# Mutating an antibody Fv against V-type ATP synthase subunit F

The target is subunit F of a V-type ATP synthase from a Thermoprotei archaeon, possibly just one domain of it. The site is a mostly helical surface with an adjoining loop, mixing hydrophobic and polar side chains.

Target sequence: MTIVAIGSDISIESLKILGARVLLVKDIENKDELAQIYSTILDSRAVIIEEELYKVVSNDLENILSTMSRPPLLIVVPNFKKPETDRLKELHERISLAIGVKLKWSK

Starting Fv: VH: EVQLQESGPGLVQPSQSLSITCTVSGFTDDNYASHWVRQSPGKGLEWLGVIYAQGFPIYNAAFISRLSISKDNSKSQVFFKMNSLQTNDTAIYFCVRREFNNIDQSYWGQGTLVTVSA VL: DVLMTQTPLSLPVSLGDQASISCRSSQTLLNYRGENILEWYLQKPGQSPKLLIYKASNRASGVPDRFSGSGSGTDFTLKISRVEAADLGVYYCFQLVAFPRTFGGGTKLEIK

The predicted pose of the binder on its target:
């Protein structure tokens, strides 16, 4: 079972150190990238997703997942689009905490 | 109150593309899904795909290589496109709206007949 | 794909009779919350299908109380306590747990 991380900034690639596959989204308005986001989420057991991307997809996603017998677990994390070197360390710390408390955002 | 109207070509030749527009009016809920369903004498009712309010489509795998669903929120329209039609694609095509805050209702257009004939 | 099997294919009745239609799915229709994501539709001749029952047992808006749905998991039943002329047509079950969404083959309710 693979954990997938979805984000819009290159800093999300650092989650590969935790064993996650990474999907880097360049243009959330691109229909092909949107389709890839949703299909990736639906094929996964656990997904880490950047907050700003989650806001774009959350209504549709909740409506889809509510019907499923075994929906994926979602972990929503902050977007770090400021200077990237400072943010990579902070992102790693927040993901480590979120994995430890992973179910607080799940419905 | 919610009304859906399909607009399609009627007659299509084999190998050509089908485009149908569904125009939606009277809706009160922004949280919805727009489904496409067809009905034929040999296969009954077949679910083809859906597009959700934020624009996410899901397709029936049997059609995914030739089907595209999209929408234009400014015109309250949903678009269905299917390529490479064959005679067994002859059917009545319906657009269907479900509103997630009104799950006790299912809104169907009257359907548009599409005939695929040489 | 989830296979939806309806029986009977045709159900001849007299007006005022009770009617019972069965729908069986090839896998559970329970979502993660324990709800049965199963619907019943009636299609009258020349019309689009109309929703009768959602989540297996809840009547849709405007549907008379002579219609009732029951069942759970893989076996579901639609009952009509006193058939009226307006109830004639083809009944379909429809699942929304799995993709693709799938319909049953239909049951035609008709006069003897």
């Amino acid at each position: 079972m693979t954990i997938v991380a979805i984000g819009s900034d290159i800093s999300i690639e650092s989650l590969k150190i935790l064993g996650a596959r990474v999907l880097l989204v360049k243009d959330i308005e691109n229909k092909d990238e949107l389709a890839q986001i949703y299909s990736t989420i639906l094929d996964s057991r656990a997904v880490i997703i950047e907050e700003e991307l989650y806001k774009v997809v959350s209504n549709d996603l909740e409506n889809i997942l509510s019907t499923m017998s075994r929906p994926p677990l979602l972990i929503v994390v902050p977007n770090f689009k400021k200077p990237e070197t400072d943010r990579l360390k902070e992102l790693h710390e927040r993901i480590s905490l979120a994995i430890g408390v992973k179910l607080k955002w799940s419905k | 109150e919610v009304q859906l109207q399909e607009s399609g070509p009627g007659l299509v030749q084999p190998s050509q593309s089908l485009s149908i527009t569904c125009t939606v009016s009277g809706f009160t809920d922004d949280n919805y899904a727009s489904h496409w369903v067809r009905q034929s004498p040999g296969k009954g009712l077949e679910w083809l795909g859906v597009i959700y309010a934020q624009g996410f489509p899901i397709y029936n795998a049997a059609f995914i290589s030739r089907l595209s669903i999209s929408k234009d929120n400014s015109k309250s329209q949903v678009f269905f496109k299917m390529n490479s039609l064959q005679t067994n694609d002859t059917a009545i095509y319906f657009c269907v709206r479900r509103e997630f805050n009104n799950i006790d209702q299912s809104y169907w257009g009257q359907g548009t007949l599409v005939t695929v004939s040489a | 794909d989830v296979l939806m099997t309806q029986t009977p294919l045709s159900l001849p009745v007299s007006l005022g009779d009770q009617a019972s239609i069965s729908c069986r799915s090839s896998q559970t229709l329970l979502n993660y919350r324990g709800e049965n994501i199963l619907e019943w539709y009636l299609q009258k001749p020349g019309q689009s299908p109309k929703l009768l029952i959602y989540k297996a047992s809840n009547r849709a808006s405007g549907v008379p109380d002579r219609f009732s749905g029951s069942g759970s998991g893989t076996d579901f039943t639609l009952k009509i306590s006193r058939v009226e002329a307006a109830d004639l047509g083809v009944y379909y079950c429809f699942q929304l747990v799995a993709f693709p969404r799938t319909f049953g083959g239909g049951t035609k309710l008709e006069i003897k």

Nothing here is measured: the structures and the effects on binding come from a prediction model and are, presumably, reasonable guesses. Numbering runs sequentially along each chain.

At the start, the heavy chain sits against the helices around target Tyr38, Asp60 and Asn63, while the light chain covers target Ser66 to Pro71. Each candidate is built from and compared with the reference, meaning the best design so far.

## Heavy-chain p.Phe100Gly + light-chain p.Tyr32Gly + p.Val97Thr

Predicted affinity falls sharply, and the candidate is dropped. In the reference, heavy-chain Phe100 (CDR-H3) rests on target Asn63. Light-chain Tyr32 (CDR-L1) lies against target Ser66 and Pro71 and shares a main-chain hydrogen bond with Met68, while light-chain Val97 (CDR-L3) only grazes that region. Removing both rings plausibly costs packing, but the model cannot place this variant reliably.

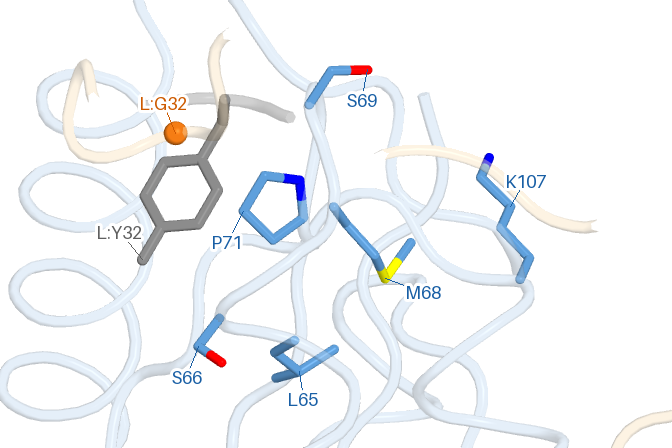
Light-chain p.Tyr32Gly near target Ser66, Met68 and Pro71, with the old side chain gray, the new one orange and target residues blue. Throughout, dashed lines are the polar contacts of just the one model drawn; a bond that most other predictions lack is treated as absent in the text.

## Heavy-chain p.Gln54Leu + p.Phe56Tyr

This CDR-H2 pair is predicted to strengthen binding and becomes the reference. Heavy-chain Leu54 gives up the glutamine's hydrogen bonds to the backbone of target Val56, Asn59 and Asp60, but still packs against Val57 and Asp60. Heavy-chain Tyr56 keeps the phenylalanine's contacts with target Ala35, Tyr38, Leu42 and Ile64.

The heavy-chain backbone at 55 and 56 also stops bonding to target Asp60, so the gain comes despite lost hydrogen bonds. Leucine may suit this valine-lined patch because it is cheaper to strip of water than an amide, though either mutation could be responsible.

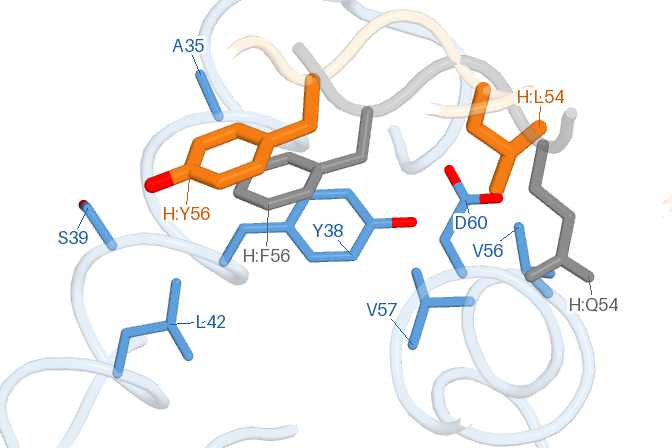
Heavy-chain p.Gln54Leu + p.Phe56Tyr among target Tyr38, Leu42, Val57 and Asp60.

## Heavy-chain p.Tyr32Thr + p.Ile103Pro + light-chain p.Leu96Phe

Predicted affinity rises, and all three mutations carry forward. Light-chain Phe96 (CDR-L3) keeps its backbone hydrogen bond to target Thr67 and adds packing there. Heavy-chain Thr32 (CDR-H1) loses the tyrosine's faint touch on target Asn63, and heavy-chain 103 (CDR-H3) has no stable contact before or after.

Elsewhere in the heavy chain, Leu54 trades packing on target Asp60 for Leu34, Phe100 moves from target Asn63 to Ser66, and the Asn31 backbone bonds to target Asn59. The new ring and altered loop shapes could both contribute.

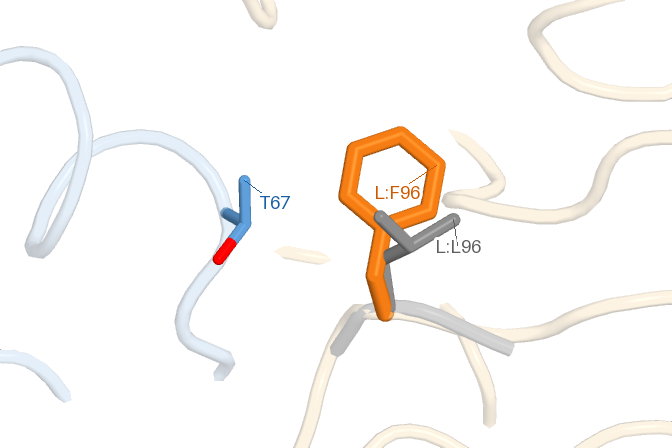
Light-chain p.Leu96Phe beside target Thr67.

## Heavy-chain p.Ala33Leu + p.Phe100Gly

Predicted affinity is about level, so the reference stands. Heavy-chain Leu33 (CDR-H1) reaches target Asn63, which alanine does not. Heavy-chain Gly100 gives up the ring's packing on target Ser66 and Thr67 and only brushes Asn63. Heavy-chain Asn31 swaps its backbone bond to target Asn59 for a hydrogen bond to Asn63. Gains and losses may simply cancel.

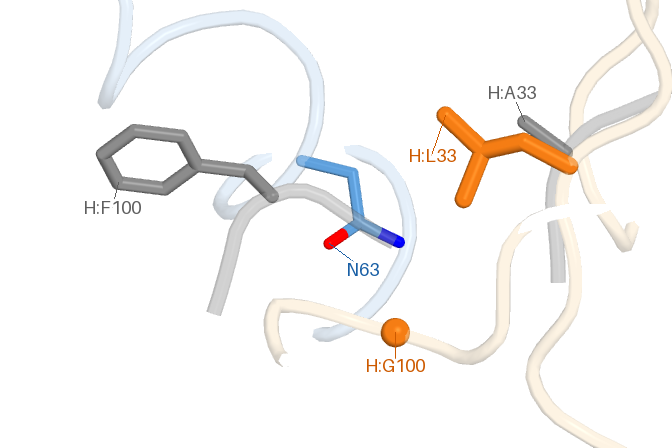
Heavy-chain p.Ala33Leu + p.Phe100Gly near target Asn63, with the old binder overlaid on the new pose.

## Heavy-chain p.Ala33Leu + p.Ser34Asp + p.Phe100Gly

This combination is predicted to strengthen binding and takes over as the reference. The previous candidate's contact changes recur, and heavy-chain Leu54 also regains packing on target Asp60.

Only p.Ser34Asp separates the two candidates, so it makes the difference in this background. Yet neither serine nor aspartate at this CDR-H1 position holds a contact with the target. Its effect is presumably indirect, perhaps on how the loops sit.

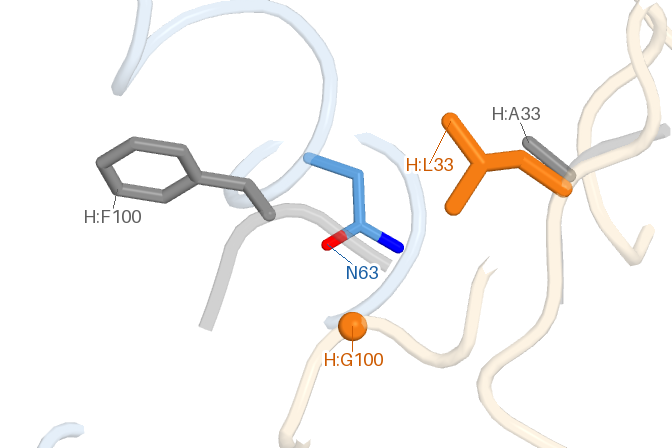
Heavy-chain p.Ala33Leu + p.Phe100Gly beside target Asn63, with the old binder superposed on the new pose.

## Heavy-chain p.Tyr52Glu + light-chain p.Tyr32Asp + p.Arg33Gln

The mutations are predicted to weaken binding greatly and are discarded. No trustworthy pose emerges. In the reference, heavy-chain Tyr52 (CDR-H2) spans target Asp60, Asn63 and Ile64, light-chain Tyr32 covers the target loop, and light-chain Arg33 just reaches target Glu62. Trading rings for acids and removing a positive charge probably suits this partly acidic surface poorly.

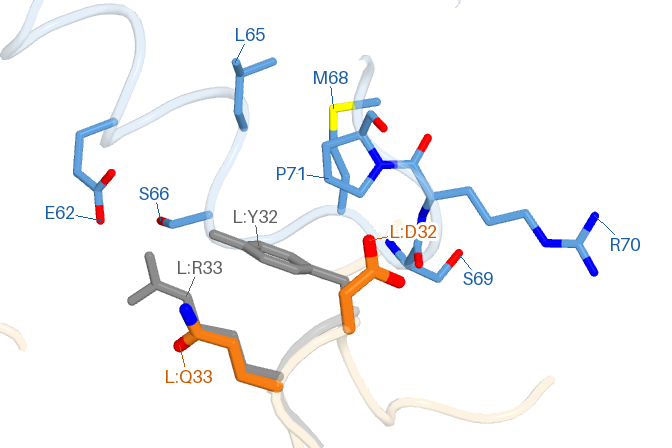
Light-chain p.Tyr32Asp + p.Arg33Gln near target Glu62, Ser66 and Pro71, with the variant overlaid on the earlier pose.

## Heavy-chain p.Asn31Tyr + p.Ala53Lys + light-chain p.Tyr32Met

Predicted affinity falls steeply, leaving the reference in place. There, heavy-chain Asn31 packs on target Asn59 and hydrogen-bonds to Asn63, and the backbone of heavy-chain Ala53 bonds to target Asp60. Bulkier residues might crowd the helix, and methionine lacks the flat face of light-chain Tyr32. The variant's placement is too uncertain to check either idea.

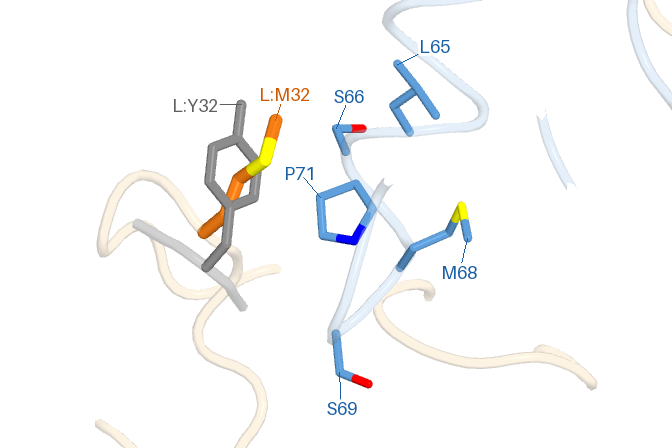
Light-chain p.Tyr32Met beside target Ser66, Met68 and Pro71.

## Heavy-chain p.Asp30Ile + p.Leu54Lys + light-chain p.Leu30Pro

Here predicted affinity falls, and nothing is kept. Heavy-chain Lys54 retains target Val56 and Asp60 but loses the leucine's packing on Leu34 and Val57. It forms no salt bridge to compensate, which suggests that hydrophobic fit matters more here than charge. Heavy-chain 30 stays off the target, and light-chain 30 skims target Ser69 either way.

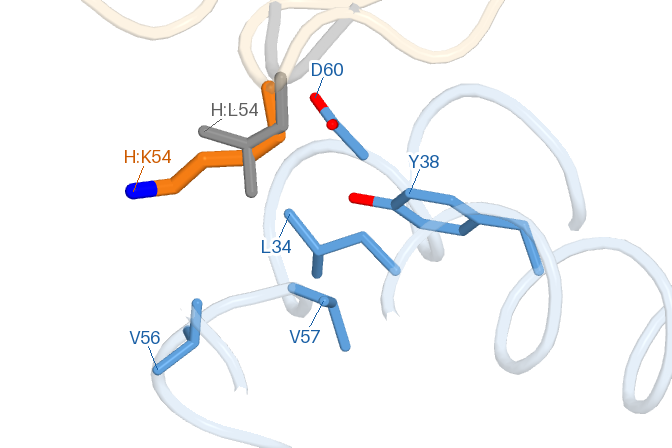
Heavy-chain p.Leu54Lys among target Leu34, Val56, Val57 and Asp60.

## Heavy-chain p.Leu33Gln + p.Ala53Asn + light-chain p.Tyr32Gly

A large fall in predicted affinity rules this candidate out. Heavy-chain Gln33 hardly reaches target Asn63, where leucine packs, and heavy-chain Asn53 merely keeps the backbone bond to target Asp60. Light-chain Gly32 preserves the main-chain bond to target Met68 but leaves Ser66 and Pro71 uncovered. New packing of light-chain Val97 on target Ser69 apparently cannot make up the loss.

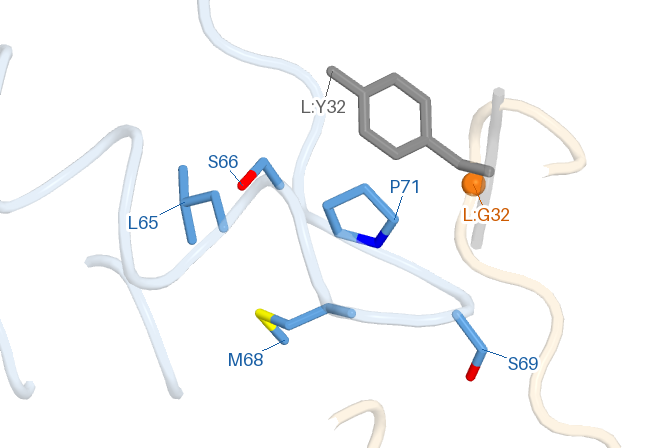
Light-chain p.Tyr32Gly next to target Ser66, Met68 and Pro71.

## Heavy-chain p.Leu54Val + p.Ile58Ser + light-chain p.Phe96Tyr

This set is predicted to weaken binding substantially and is not kept. The shorter heavy-chain Val54 contacts target Tyr38 and Asp60 but loses Leu34, Val56 and Val57. Heavy-chain Ser58 loses a slight touch on target Leu42. Heavy-chain Tyr52 and Tyr56 also come away from target Asn63 and Leu42, respectively. Light-chain Tyr96 holds target Thr67 as phenylalanine does, so a looser CDR-H2 seems the likelier cause.

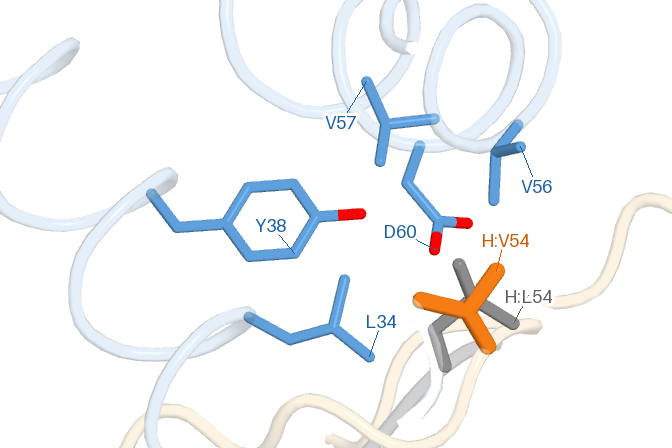
Heavy-chain p.Leu54Val near target Leu34, Tyr38, Val57 and Asp60.

## Light-chain p.Asn31Asp + p.Arg33Leu

Predicted affinity falls a long way, and the reference remains. Its light-chain Asn31 hydrogen-bonds to the backbone of target Ser66 and packs on Thr67. Aspartate has a similar shape but cannot donate a side-chain hydrogen bond. Losing light-chain Arg33 also makes CDR-L1 more negative near target Glu62. Both are plausible costs, though there is no dependable pose to inspect.

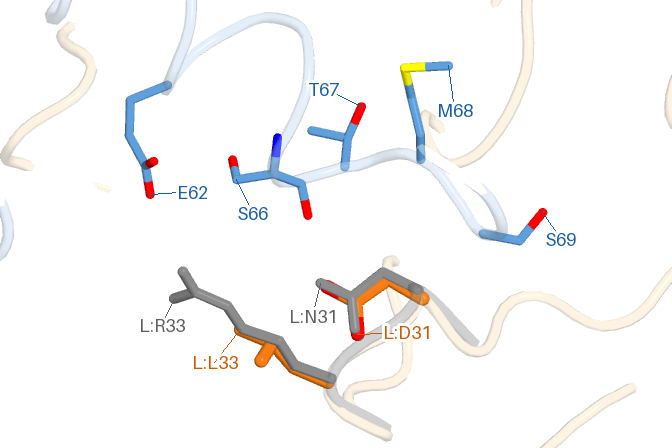
Light-chain p.Asn31Asp + p.Arg33Leu near target Glu62, Ser66 and Thr67, with the variant superposed on the earlier pose.

## Heavy-chain p.Ala53Ser + p.Leu54Gly + light-chain p.Tyr32Gly

The candidate is set aside after a steep fall in predicted affinity. Heavy-chain Ser53 adds a hydrogen bond to target Asp60, but both glycines lose their predecessors' packing and keep only backbone bonds. Heavy-chain Tyr56 trades target Leu42 for Ile64, and light-chain Val97 settles against target Ser69. Extra polar bonding seems a poor exchange for so much buried surface.

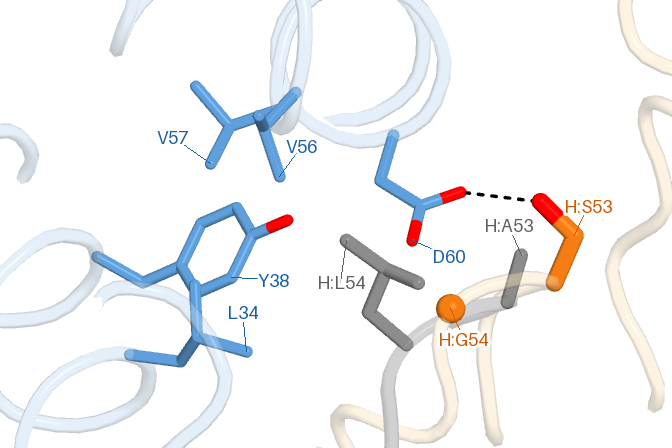
Heavy-chain p.Ala53Ser + p.Leu54Gly beside target Leu34, Val56, Val57 and Asp60.

## Heavy-chain p.Asn31Gln + light-chain p.Arg101Ile

Together these are predicted to weaken binding severely, so neither stays. Glutamine lengthens heavy-chain 31, which could misplace the amide that bonds to target Asn63. Light-chain Arg101 (CDR-L3) only grazes target Thr67 in the reference, but might support neighbouring loops. With no reliable pose, the size of the loss is unexplained.

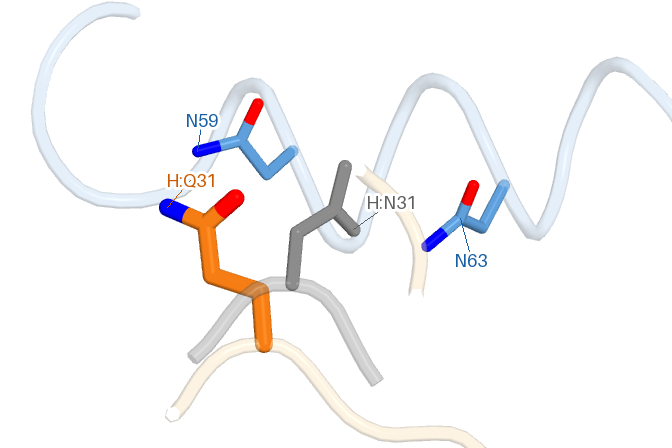
Heavy-chain p.Asn31Gln near target Asn59 and Asn63.

## Light-chain p.Tyr32Arg + p.Ile37Val + p.Val97Leu

Predicted affinity falls heavily, and the reference holds. The pose shifts: light-chain Arg32 leaves the target loop, forming salt bridges with target Glu29 and Asp60 and a hydrogen bond to the Val56 backbone. Light-chain 37 moves from target Thr67 to Asn59, and light-chain Leu97 brushes target Lys55, Ser58 and Asn59.

Heavy-chain Leu54 loses target Leu34, and light-chain Phe96 loses its bond to target Thr67. The new salt bridges apparently do not repay giving up the original fit.

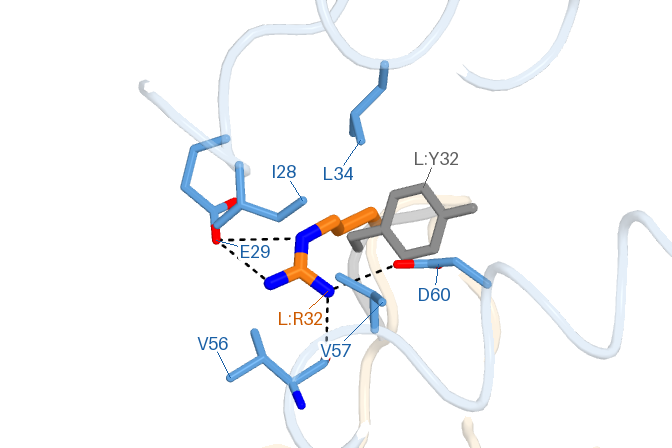
Light-chain p.Tyr32Arg near target Glu29, Val56 and Asp60, with the old binder overlaid on the new pose.

## Heavy-chain p.Leu33Ile + p.Leu54Met + light-chain p.Tyr32Gly

These mutations are predicted to weaken binding and are left behind. Heavy-chain Ile33 still packs on target Asn63, and heavy-chain Met54 keeps target Leu34, Val56 and Asp60 while missing Val57. Light-chain Gly32 again loses target Ser66 and Pro71, and heavy-chain Tyr56 slips off target Leu42. The retained hydrophobic packing may explain why the fall is milder than in the other light-chain Gly32 candidates.

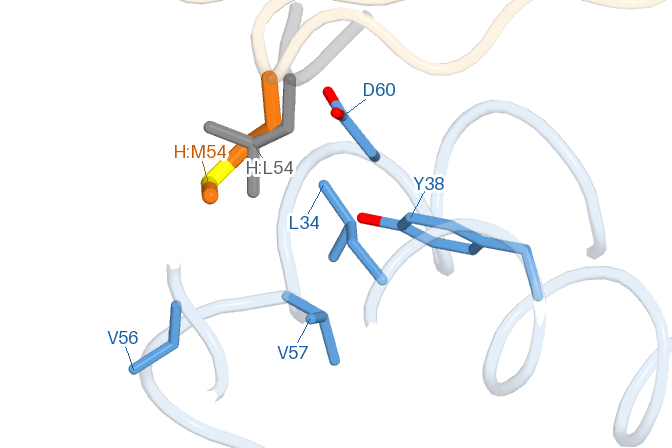
Heavy-chain p.Leu54Met among target Leu34, Val56, Val57 and Asp60.

## Heavy-chain p.Tyr52Val + light-chain p.Asn31Asp

Predicted affinity falls markedly, and the pair is rejected. Heavy-chain Val52 keeps target Asp60 and Ile64 but loses Asn63. Light-chain Asp31 still rests on target Thr67 but no longer bonds to the Ser66 backbone, as expected from losing a donor. Added packing by heavy-chain Tyr56 on target Ser39, heavy-chain Ile58 on target Ile64 and light-chain Val97 on target Ser69 does not appear to compensate.

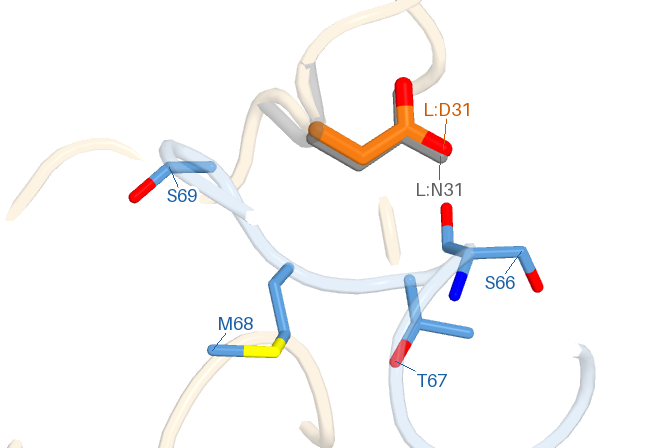
Light-chain p.Asn31Asp beside target Ser66 and Thr67.

## The resulting Fv and what the predictions favor

The best design carries heavy-chain p.Tyr32Thr + p.Ala33Leu + p.Ser34Asp + p.Gln54Leu + p.Phe56Tyr + p.Phe100Gly + p.Ile103Pro and light-chain p.Leu96Phe. Its predicted affinity is far above the start's, and its interface is confidently modelled.

Final Fv: VH: EVQLQESGPGLVQPSQSLSITCTVSGFTDDNTLDHWVRQSPGKGLEWLGVIYALGYPIYNAAFISRLSISKDNSKSQVFFKMNSLQTNDTAIYFCVRREGNNPDQSYWGQGTLVTVSA VL: DVLMTQTPLSLPVSLGDQASISCRSSQTLLNYRGENILEWYLQKPGQSPKLLIYKASNRASGVPDRFSGSGSGTDFTLKISRVEAADLGVYYCFQFVAFPRTFGGGTKLEIK

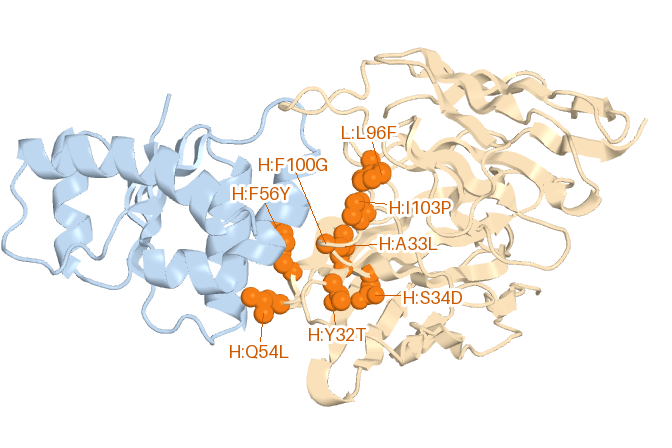
The final complex, with the target pale blue, the binder pale orange and side chains that differ from the start as orange spheres.

Most mutations are tested in groups, so single-position preferences are inferences. In the heavy chain, the predictions favor leucine at 54 against target Leu34, Val56 and Val57, and tyrosine at 56 against target Ala35, Tyr38 and Leu42. Tyr52 spans the middle of the site, and backbone bonds from 53 and 54 hold target Asp60. Target Asn63 is best met by a short amide at heavy-chain 31 and a hydrophobic residue at 33. Heavy-chain Asp34 appears to help from outside the interface.

In the light chain, they favor a hydrogen-bond donor at 31 for the target Ser66 backbone, tyrosine at 32 over target Ser66 and Pro71, and Ile37 and Phe96 against target Thr67.

Avoid shrinking or charging heavy-chain 52, heavy-chain 54 or light-chain 32, putting an acid at light-chain 31, or lengthening heavy-chain 31. In these predictions, an added hydrogen bond or salt bridge does not make up for lost packing.